User: The target is a DUF1684 domain-containing protein from Reichenbachiella.

Target sequence: MACEPKQSSVSYEDYIANHRKETHEFMNVSDDSPFVGVDSTISLNYYPVDQKFRVIATIKRIQNGGQLTLGTSDGVSRVYDKHALLEFEINEKPLQLLVLKGEKSEGLFLAFSDLTNDNTTYGGGRYINLNFSDQAEKITLDFNLAYNPYCEYNATYSCPLPPLENYLKVAIAAGEKLYK

Starting minibinder: NKAQRLYFEIKEKYGIGKLYRAMTLYIYQSETFEEYLEYVKEDMPEITEEQIEYLRSIFEEAKQ

Structure prediction before any mutation:
Amino acid sequence: MACEPKQSSVSYEDYIANHRKETHEFMNVSDDSPFVGVDSTISLNYYPVDQKFRVIATIKRIQNGGQLTLGTSDGVSRVYDKHALLEFEINEKPLQLLVLKGEKSEGLFLAFSDLTNDNTTYGGGRYINLNFSDQAEKITLDFNLAYNPYCEYNATYSCPLPPLENYLKVAIAAGEKLYK
Amino acid sequence: NKAQRLYFEIKEKYGIGKLYRAMTLYIYQSETFEEYLEYVKEDMPEITEEQIEYLRSIFEEAKQ
Repeated sequence: MACEPKQSSVSYEDYIANHRKETHEFMNVSDDSPFVGVDSTISLNYYPVDQKFRVIATIKRIQNGGQLTLGTSDGVSRVYDKHALLEFEINEKPLQLLVLKGEKSEGLFLAFSDLTNDNTTYGGGRYINLNFSDQAEKITLDFNLAYNPYCEYNATYSCPLPPLENYLKVAIAAGEKLYK
Repeated sequence: NKAQRLYFEIKEKYGIGKLYRAMTLYIYQSETFEEYLEYVKEDMPEITEEQIEYLRSIFEEAKQ
């Protein structure tokens, strides 16, 4: 019988599937959706779930790191504080991503780009939502949860573009793909 | 203004992906503007002289 060892992998796939279902409902129903006013039901495109792109990252907090200015999809600049560096591996290759902190109430911001952009994924990069405490030393970094900035769907949004530091020289074949 | 117009001209003709690479990756990959422009022209074969000068200003500021 021996089904218990596989239930965590099935549970993880169900977790992602449920998250994608909630996203589908938000995009089609919420007044906050970038698709408000669209007459038809929309569906987003995703890579198949791949646990290789769910990693544990070490958090290296940045003290006195200063600020970084990002361009945006509408040509306006935005300033962010450098908050932390996430260190991790994919296929034994060491990688890092810079976590930024937005203005006052915006919280943590992670935008990245990789070799898939403008091919199978959005050319302006993708986002991952992060939430970790001041005391955290590690976080799960799950690229299967990577999503497109709203600018992919609706040009009226102003979306920060990933900083050069967050260009990953690998293919992150996980998460949301090009919508059209 | 002129810079904003040129930004949107490039974005509308070539897309955000090629514009993003020109504003980030190709700057990182290049030591000189001539090297940089080779990458840009591969993506943007019909780029105008005015648009090239806009990208030069971006490249030069980033290399300071």

All structures and outcomes here are computed predictions, judged at the interface, rather than measurements.

What does Q4R do to the binder?

Model: Gln4, in helix 1, has no steady contact with the target. With arginine there, predicted binding is essentially unchanged. Arg4 hydrogen-bonds to the backbone of target Asp74, but an exposed bond from such a flexible side chain may be worth little. The starting design remains the template.

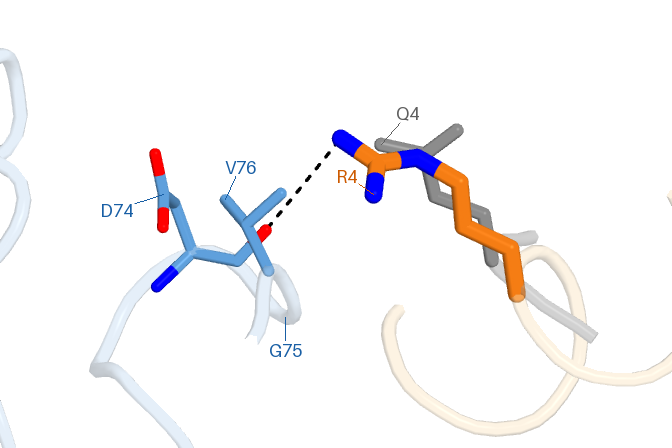
Q4R beside target Asp74, Gly75 and Val76, with the old side chain gray, the new one orange and target residues blue. Here and below, any dashes link polar atoms that lie close in one sampled model; the description keeps to bonds found in a majority of the models.

User: What about G17A?

Model: Gly17, in helix 2, grazes target Asp118 and Gly123. The modelled interaction gets weaker with alanine, and the variant cannot be placed reliably on the target. There may be little room for a side chain where the helix passes these loop residues.

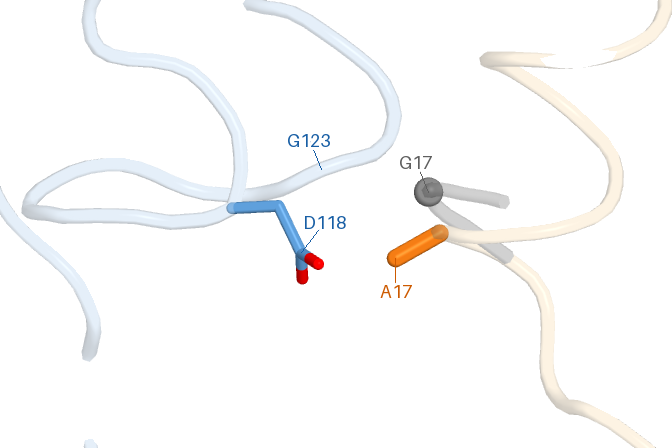
G17A near target Asp118 and Gly123.

User: How does K18M/Y20Q/R21Q fare?

Model: All three sit in helix 2. Lys18 lightly touches target Asp118, while Arg21 forms a salt bridge with it. Tyr20 lies against target Ser113, Leu161 and Pro162, hydrogen-bonding to Ser113 and the Pro162 backbone. The combination is predicted to be damaging, and no dependable binding arrangement emerges. Losing the ring's packing and the charge pair is a plausible cause, though the substitutions cannot be separated here.

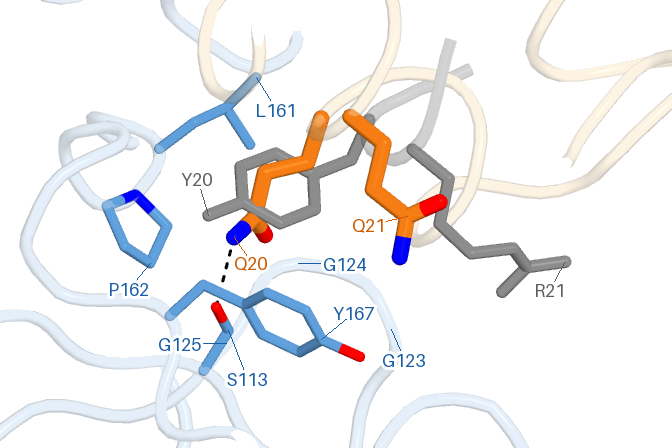
Y20Q and R21Q with target residues including Ser113, Leu161 and Pro162.

User: And Y7I/F8K?

Model: In helix 1, Tyr7 hydrogen-bonds to the backbone of target Thr72 and rests on Gly75, while binder Phe8 lies against target Asp74. Predicted binding is greatly improved, and this variant becomes the template. Ile7 keeps the Gly75 contact, and Lys8 has no steady partner. Binder Gln4 now meets target Gly75 and Val76, and binder Ile16 reaches target Ser73. The pair may let the binder settle better against this stretch, but neither substitution can take the credit alone.

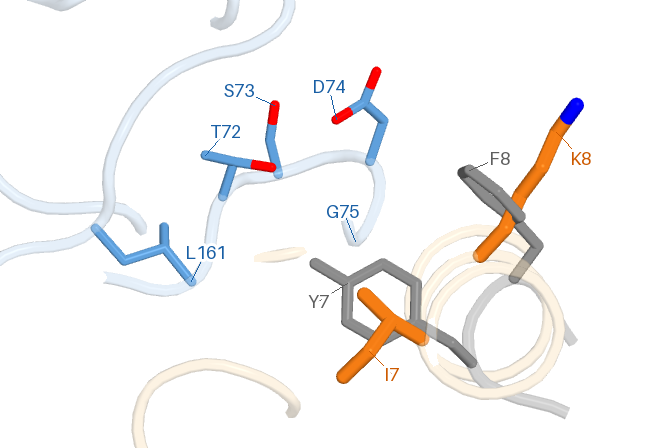
Y7I/F8K beside target Thr72 to Gly75 and Leu161.

User: What happens with L25Q/Y28Q?

Model: In helix 2, Leu25 touches target Tyr167, and Tyr28 both leans on and hydrogen-bonds to target Lys169. The pair is predicted to be tolerated, with no gain, so the template stays. Gln25 keeps the Tyr167 contact and adds a hydrogen bond to it, while Gln28 shifts to target Leu164. These new contacts may offset the lost ones.

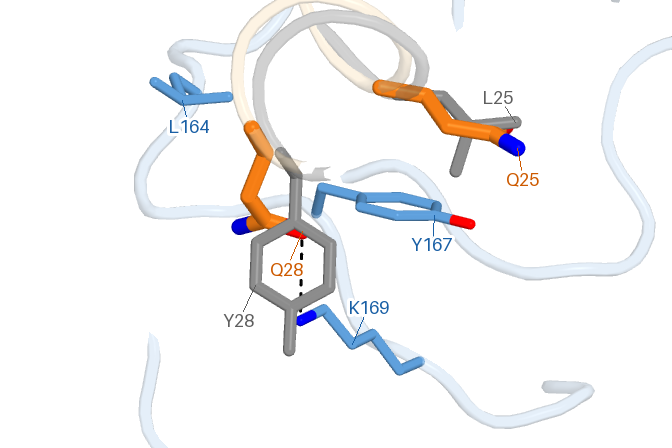
L25Q/Y28Q near target Leu164, Tyr167 and Lys169.

User: What does I7F do?

Model: Ile7 rests on target Gly75. Phenylalanine is expected to reduce affinity sharply. Its ring reaches target Ser73, Asp74, Gly75 and Leu161, but binder Gln4, Ile16 and Met23 lose their respective contacts with target Val76, Ser73 and Leu161. In this template, the ring seems to fit at its neighbours' expense.

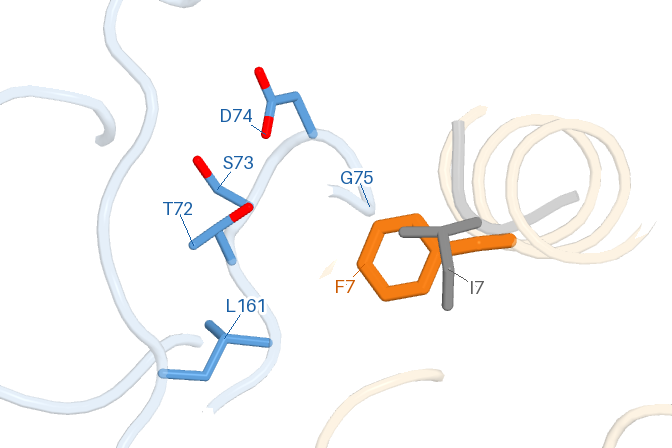
I7F among target Thr72 to Gly75 and Leu161.

User: How about Q4R/I16L/D43E?

Model: Gln4 touches target Gly75 and Val76, and Ile16, in helix 2, sits against target Ser73, Tyr122 and Gly123. Asp43, in helix 3, has no lasting target contact. The modelled interaction gets much weaker, and the binder's placement becomes uncertain. Since Q4R alone is neutral in the starting design, the altered shape at position 16 is a suspect, but this variant does not isolate it.

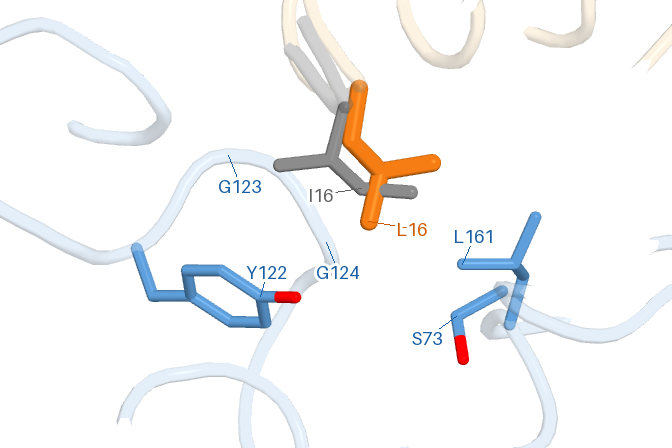
I16L with target Ser73, Tyr122, Gly123, Gly124 and Leu161.

User: What is the effect of R21K?

Model: Arg21 makes the salt bridge to target Asp118. Predicted binding is reduced. Lys21 finds no steady partner, and binder Tyr28 loses its hydrogen bond to target Lys169. Positive charge alone appears insufficient, and arginine's longer reach and broad guanidinium group probably matter.

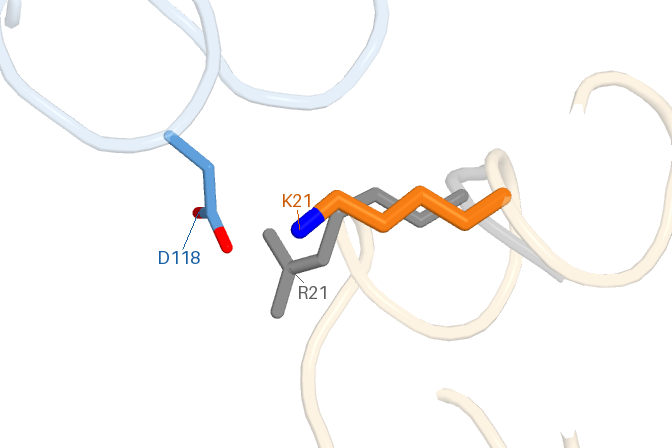
R21K beside target Asp118.

User: And K8L/Y20M/Y28L?

Model: Lys8 has no regular contact, Tyr20 engages target Ser113, Leu161 and Pro162, and Tyr28 engages target Lys169. Together the substitutions are expected to enhance affinity, and they are carried into the template.

Leu8 now touches target Asp74, Met20 rests on target Leu161, and Leu28 spans target Leu164, Tyr167 and Lys169. Binder Thr24 also gains target Tyr167, although binder Ile16 and Met23 let go of target Ser73 and Leu161, respectively. Better nonpolar fit may outweigh the tyrosines' lost hydrogen bonds, with each substitution's share unknown.

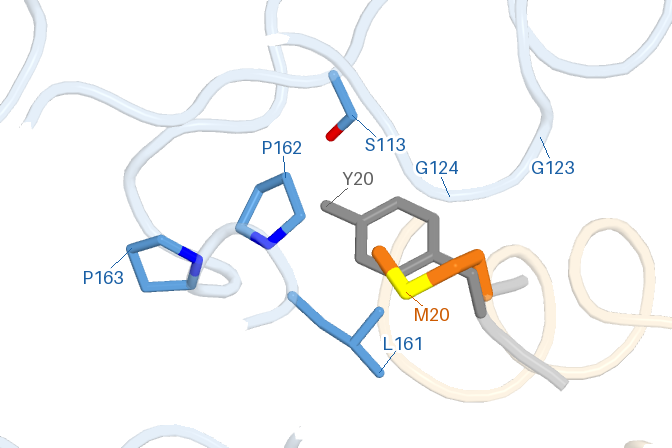
Y20M with target residues including Ser113, Leu161 and Pro162.

User: What comes of R21P/L25M/A62L?

Model: Arg21 pairs with target Asp118, Leu25 contacts target Tyr167, and Ala62, in helix 4, brushes target Leu164. This set is predicted to be severely damaging, leaving no trustworthy model of the complex. Proline is the likeliest cause, as it removes the charge and tends to disrupt a helix, but the other substitutions may contribute.

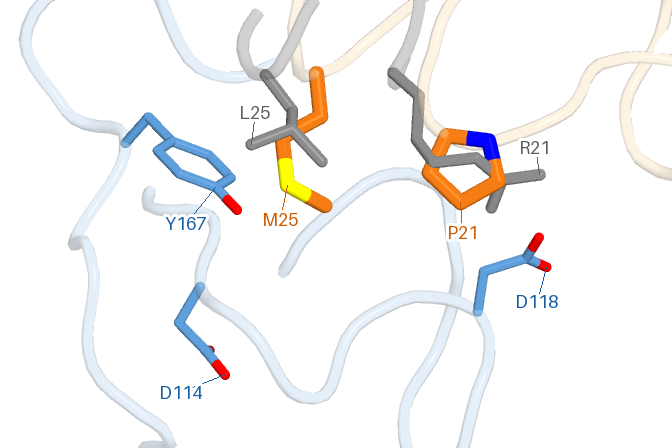
R21P and L25M, laid onto the template's pose, near target Asp114, Asp118 and Tyr167.

User: How does G17N/L25V/L28V compare?

Model: Gly17 skims target Asp118 and Gly123. Both leucines touch target Tyr167, and Leu28 also reaches target Leu164 and Lys169. Predicted binding is greatly reduced. Asn17 hydrogen-bonds to the Gly123 backbone, but the valines retain only Tyr167, and binder Lys11 loses its hydrogen bond to the backbone of target Ser73. Crowding at position 17 and valine's shorter reach could both be involved.

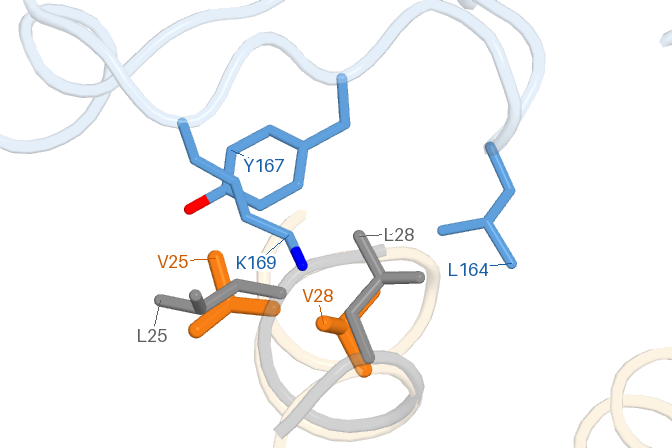
L25V and L28V beside target Leu164, Tyr167 and Lys169.

User: What about I27H?

Model: Ile27, in helix 2, only just reaches target Leu164. With histidine, the modelled interaction gets far weaker. His27 sits against Leu164, and binder Met20 adds target Gly124 and Pro162, so the contacts do not explain the result.

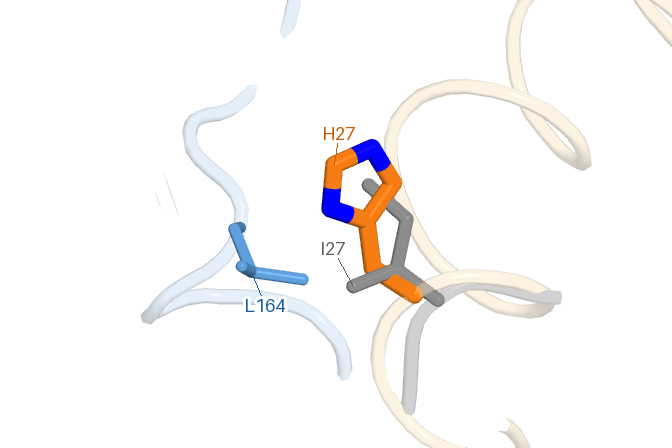
I27H next to target Leu164.

User: What does I16L do alone?

Model: In this template, Ile16 nestles against target Tyr122, Gly123, Gly124 and Leu161. Leucine is expected to reduce affinity. It keeps all of these except Gly123, suggesting that isoleucine's branch near the backbone better matches this glycine-rich loop.

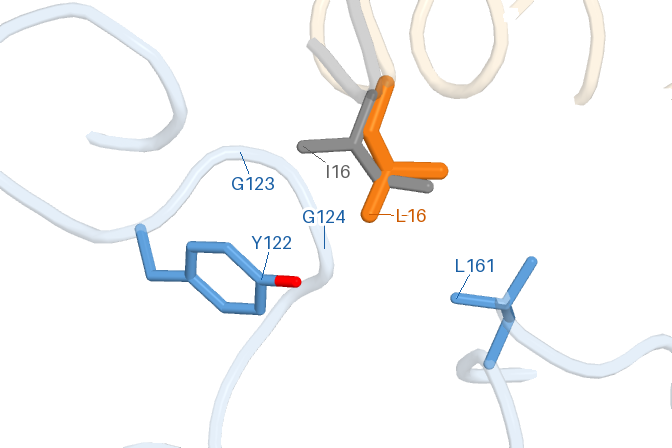
I16L against target Tyr122, Gly123, Gly124 and Leu161.

User: And I7F on the current template?

Model: Ile7 again touches only target Gly75. Here the substitution is predicted to be advantageous, and it joins the template. Phe7 covers target Ser73, Asp74, Gly75 and Leu161 as before, but the only loss is binder Lys11's packing against Ser73. The two backgrounds differ by K8L/Y20M/Y28L, which may make room for the ring. The binder's Ile16 and Met23 contacts that it displaces in the earlier variant are also already absent.

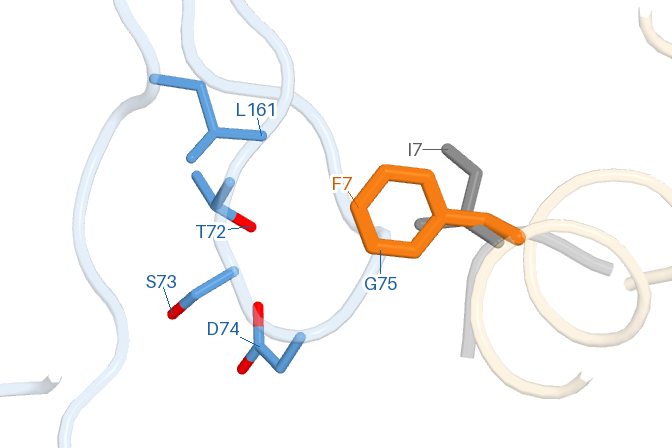
I7F beside target Thr72 to Gly75 and Leu161.

User: What happens with R5E?

Model: Arg5, in helix 1, makes no consistent target contact. Reversing its charge leaves predicted binding about the same, and the template is kept. Glu5 has no partner either, which probably explains the indifference.

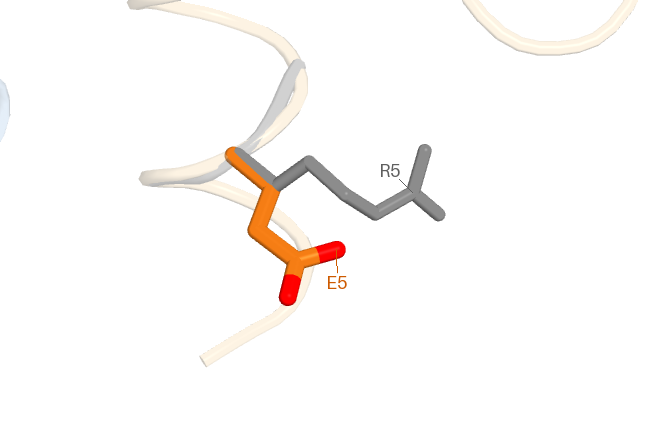
R5E, with no target residue close enough to be drawn.

User: How does I16G fare?

Model: Ile16 contacts target Tyr122 to Gly124 and Leu161. Glycine is predicted to be highly damaging, and the binder has no well-defined position on the target. Removing the side chain likely empties this packing site and may also loosen helix 2.

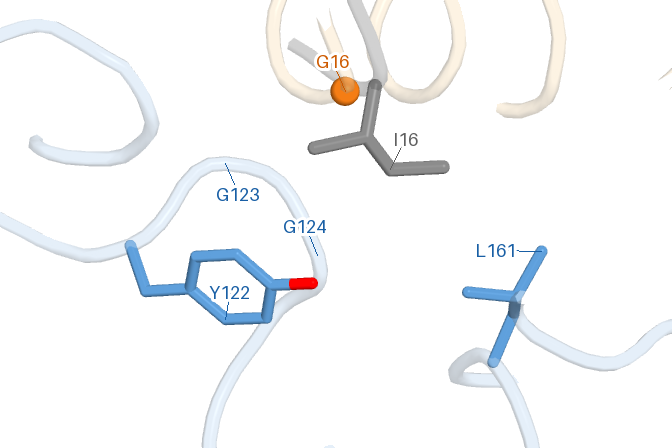
I16G near target Tyr122, Gly123, Gly124 and Leu161.

User: What about M20S?

Model: Met20 lies on target Leu161. Serine is expected to reduce affinity greatly, with no convincing bound arrangement. It is probably too short and polar to cover a leucine that both methionine and tyrosine reach.

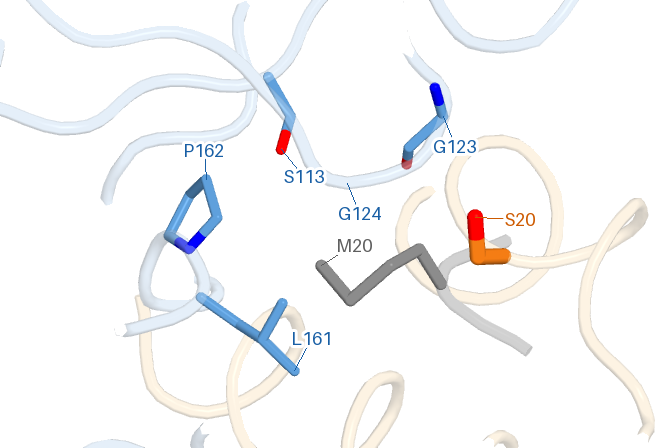
M20S, laid onto the template's pose, near target Ser113, Gly123, Gly124, Leu161 and Pro162.

User: What does Q4N/T24F do?

Model: Gln4 now hydrogen-bonds to the backbone of target Asp74 and touches Gly75. Binder Thr24, in helix 2, sits against target Leu164 and Tyr167. The modelled interaction gets much weaker. Asn4 keeps Gly75 but loses the hydrogen bond, while Phe24 keeps threonine's partners and adds target Pro162 and Pro163. The shorter amide, an oversized ring or both could be responsible.

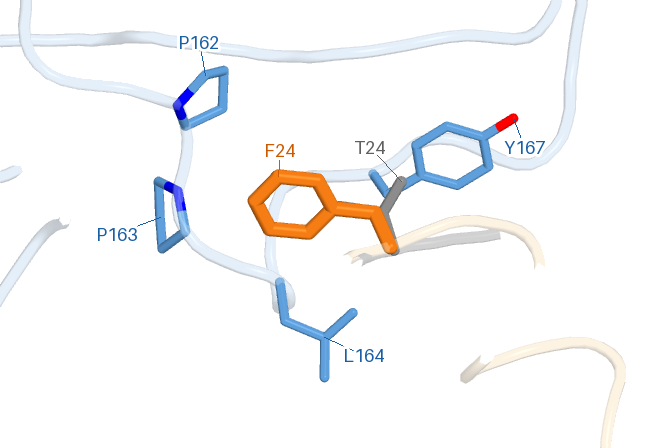
T24F among target Pro162, Pro163, Leu164 and Tyr167.

User: Which design ranks highest overall?

Model: It is the template carrying Y7F/F8L/Y20M/Y28L relative to the start. Its predicted binding is greatly improved over the starting design, and its interface is modelled with confidence.

Final sequence: NKAQRLFLEIKEKYGIGKLMRAMTLYILQSETFEEYLEYVKEDMPEITEEQIEYLRSIFEEAKQ

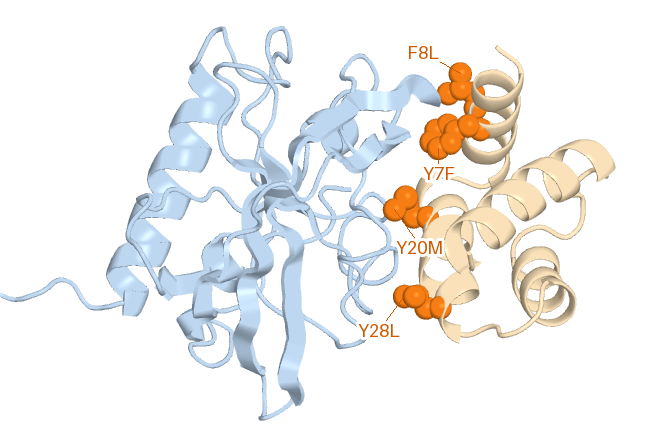
The whole final complex, with the target pale blue, the binder pale orange and side chains that differ from the start as orange spheres.

User: What does this target want from a binder?

Model: The predictions favor closely fitted, mostly nonpolar side chains, supported by a few polar links. On binder helix 1, Phe7 and Leu8 cover target Ser73 to Gly75, while binder Gln4 and Lys11 hydrogen-bond to that stretch's backbone. Phe7 is preferred to isoleucine only in the background containing Leu8, Met20 and Leu28.

On binder helix 2, they favor Ile16 against target Tyr122 to Gly124, a compact Gly17, a substantial hydrophobic residue such as Met20 over target Leu161, and Arg21 paired with target Asp118. Binder Thr24, Leu25 and Leu28 cover the target's Leu164 and Tyr167 patch, although glutamines at 25 and 28 are tolerated together in an earlier template.

The predictions argue against shrinking positions 16 or 20, enlarging 17, or placing histidine at 27. Even the conservative I16L and R21K are unfavorable, as are the combinations containing Pro21, valines at 25 and 28, or Asn4 with Phe24. Extra contacts alone do not ensure stronger modelled binding, so each side chain needs to be judged alongside its neighbours.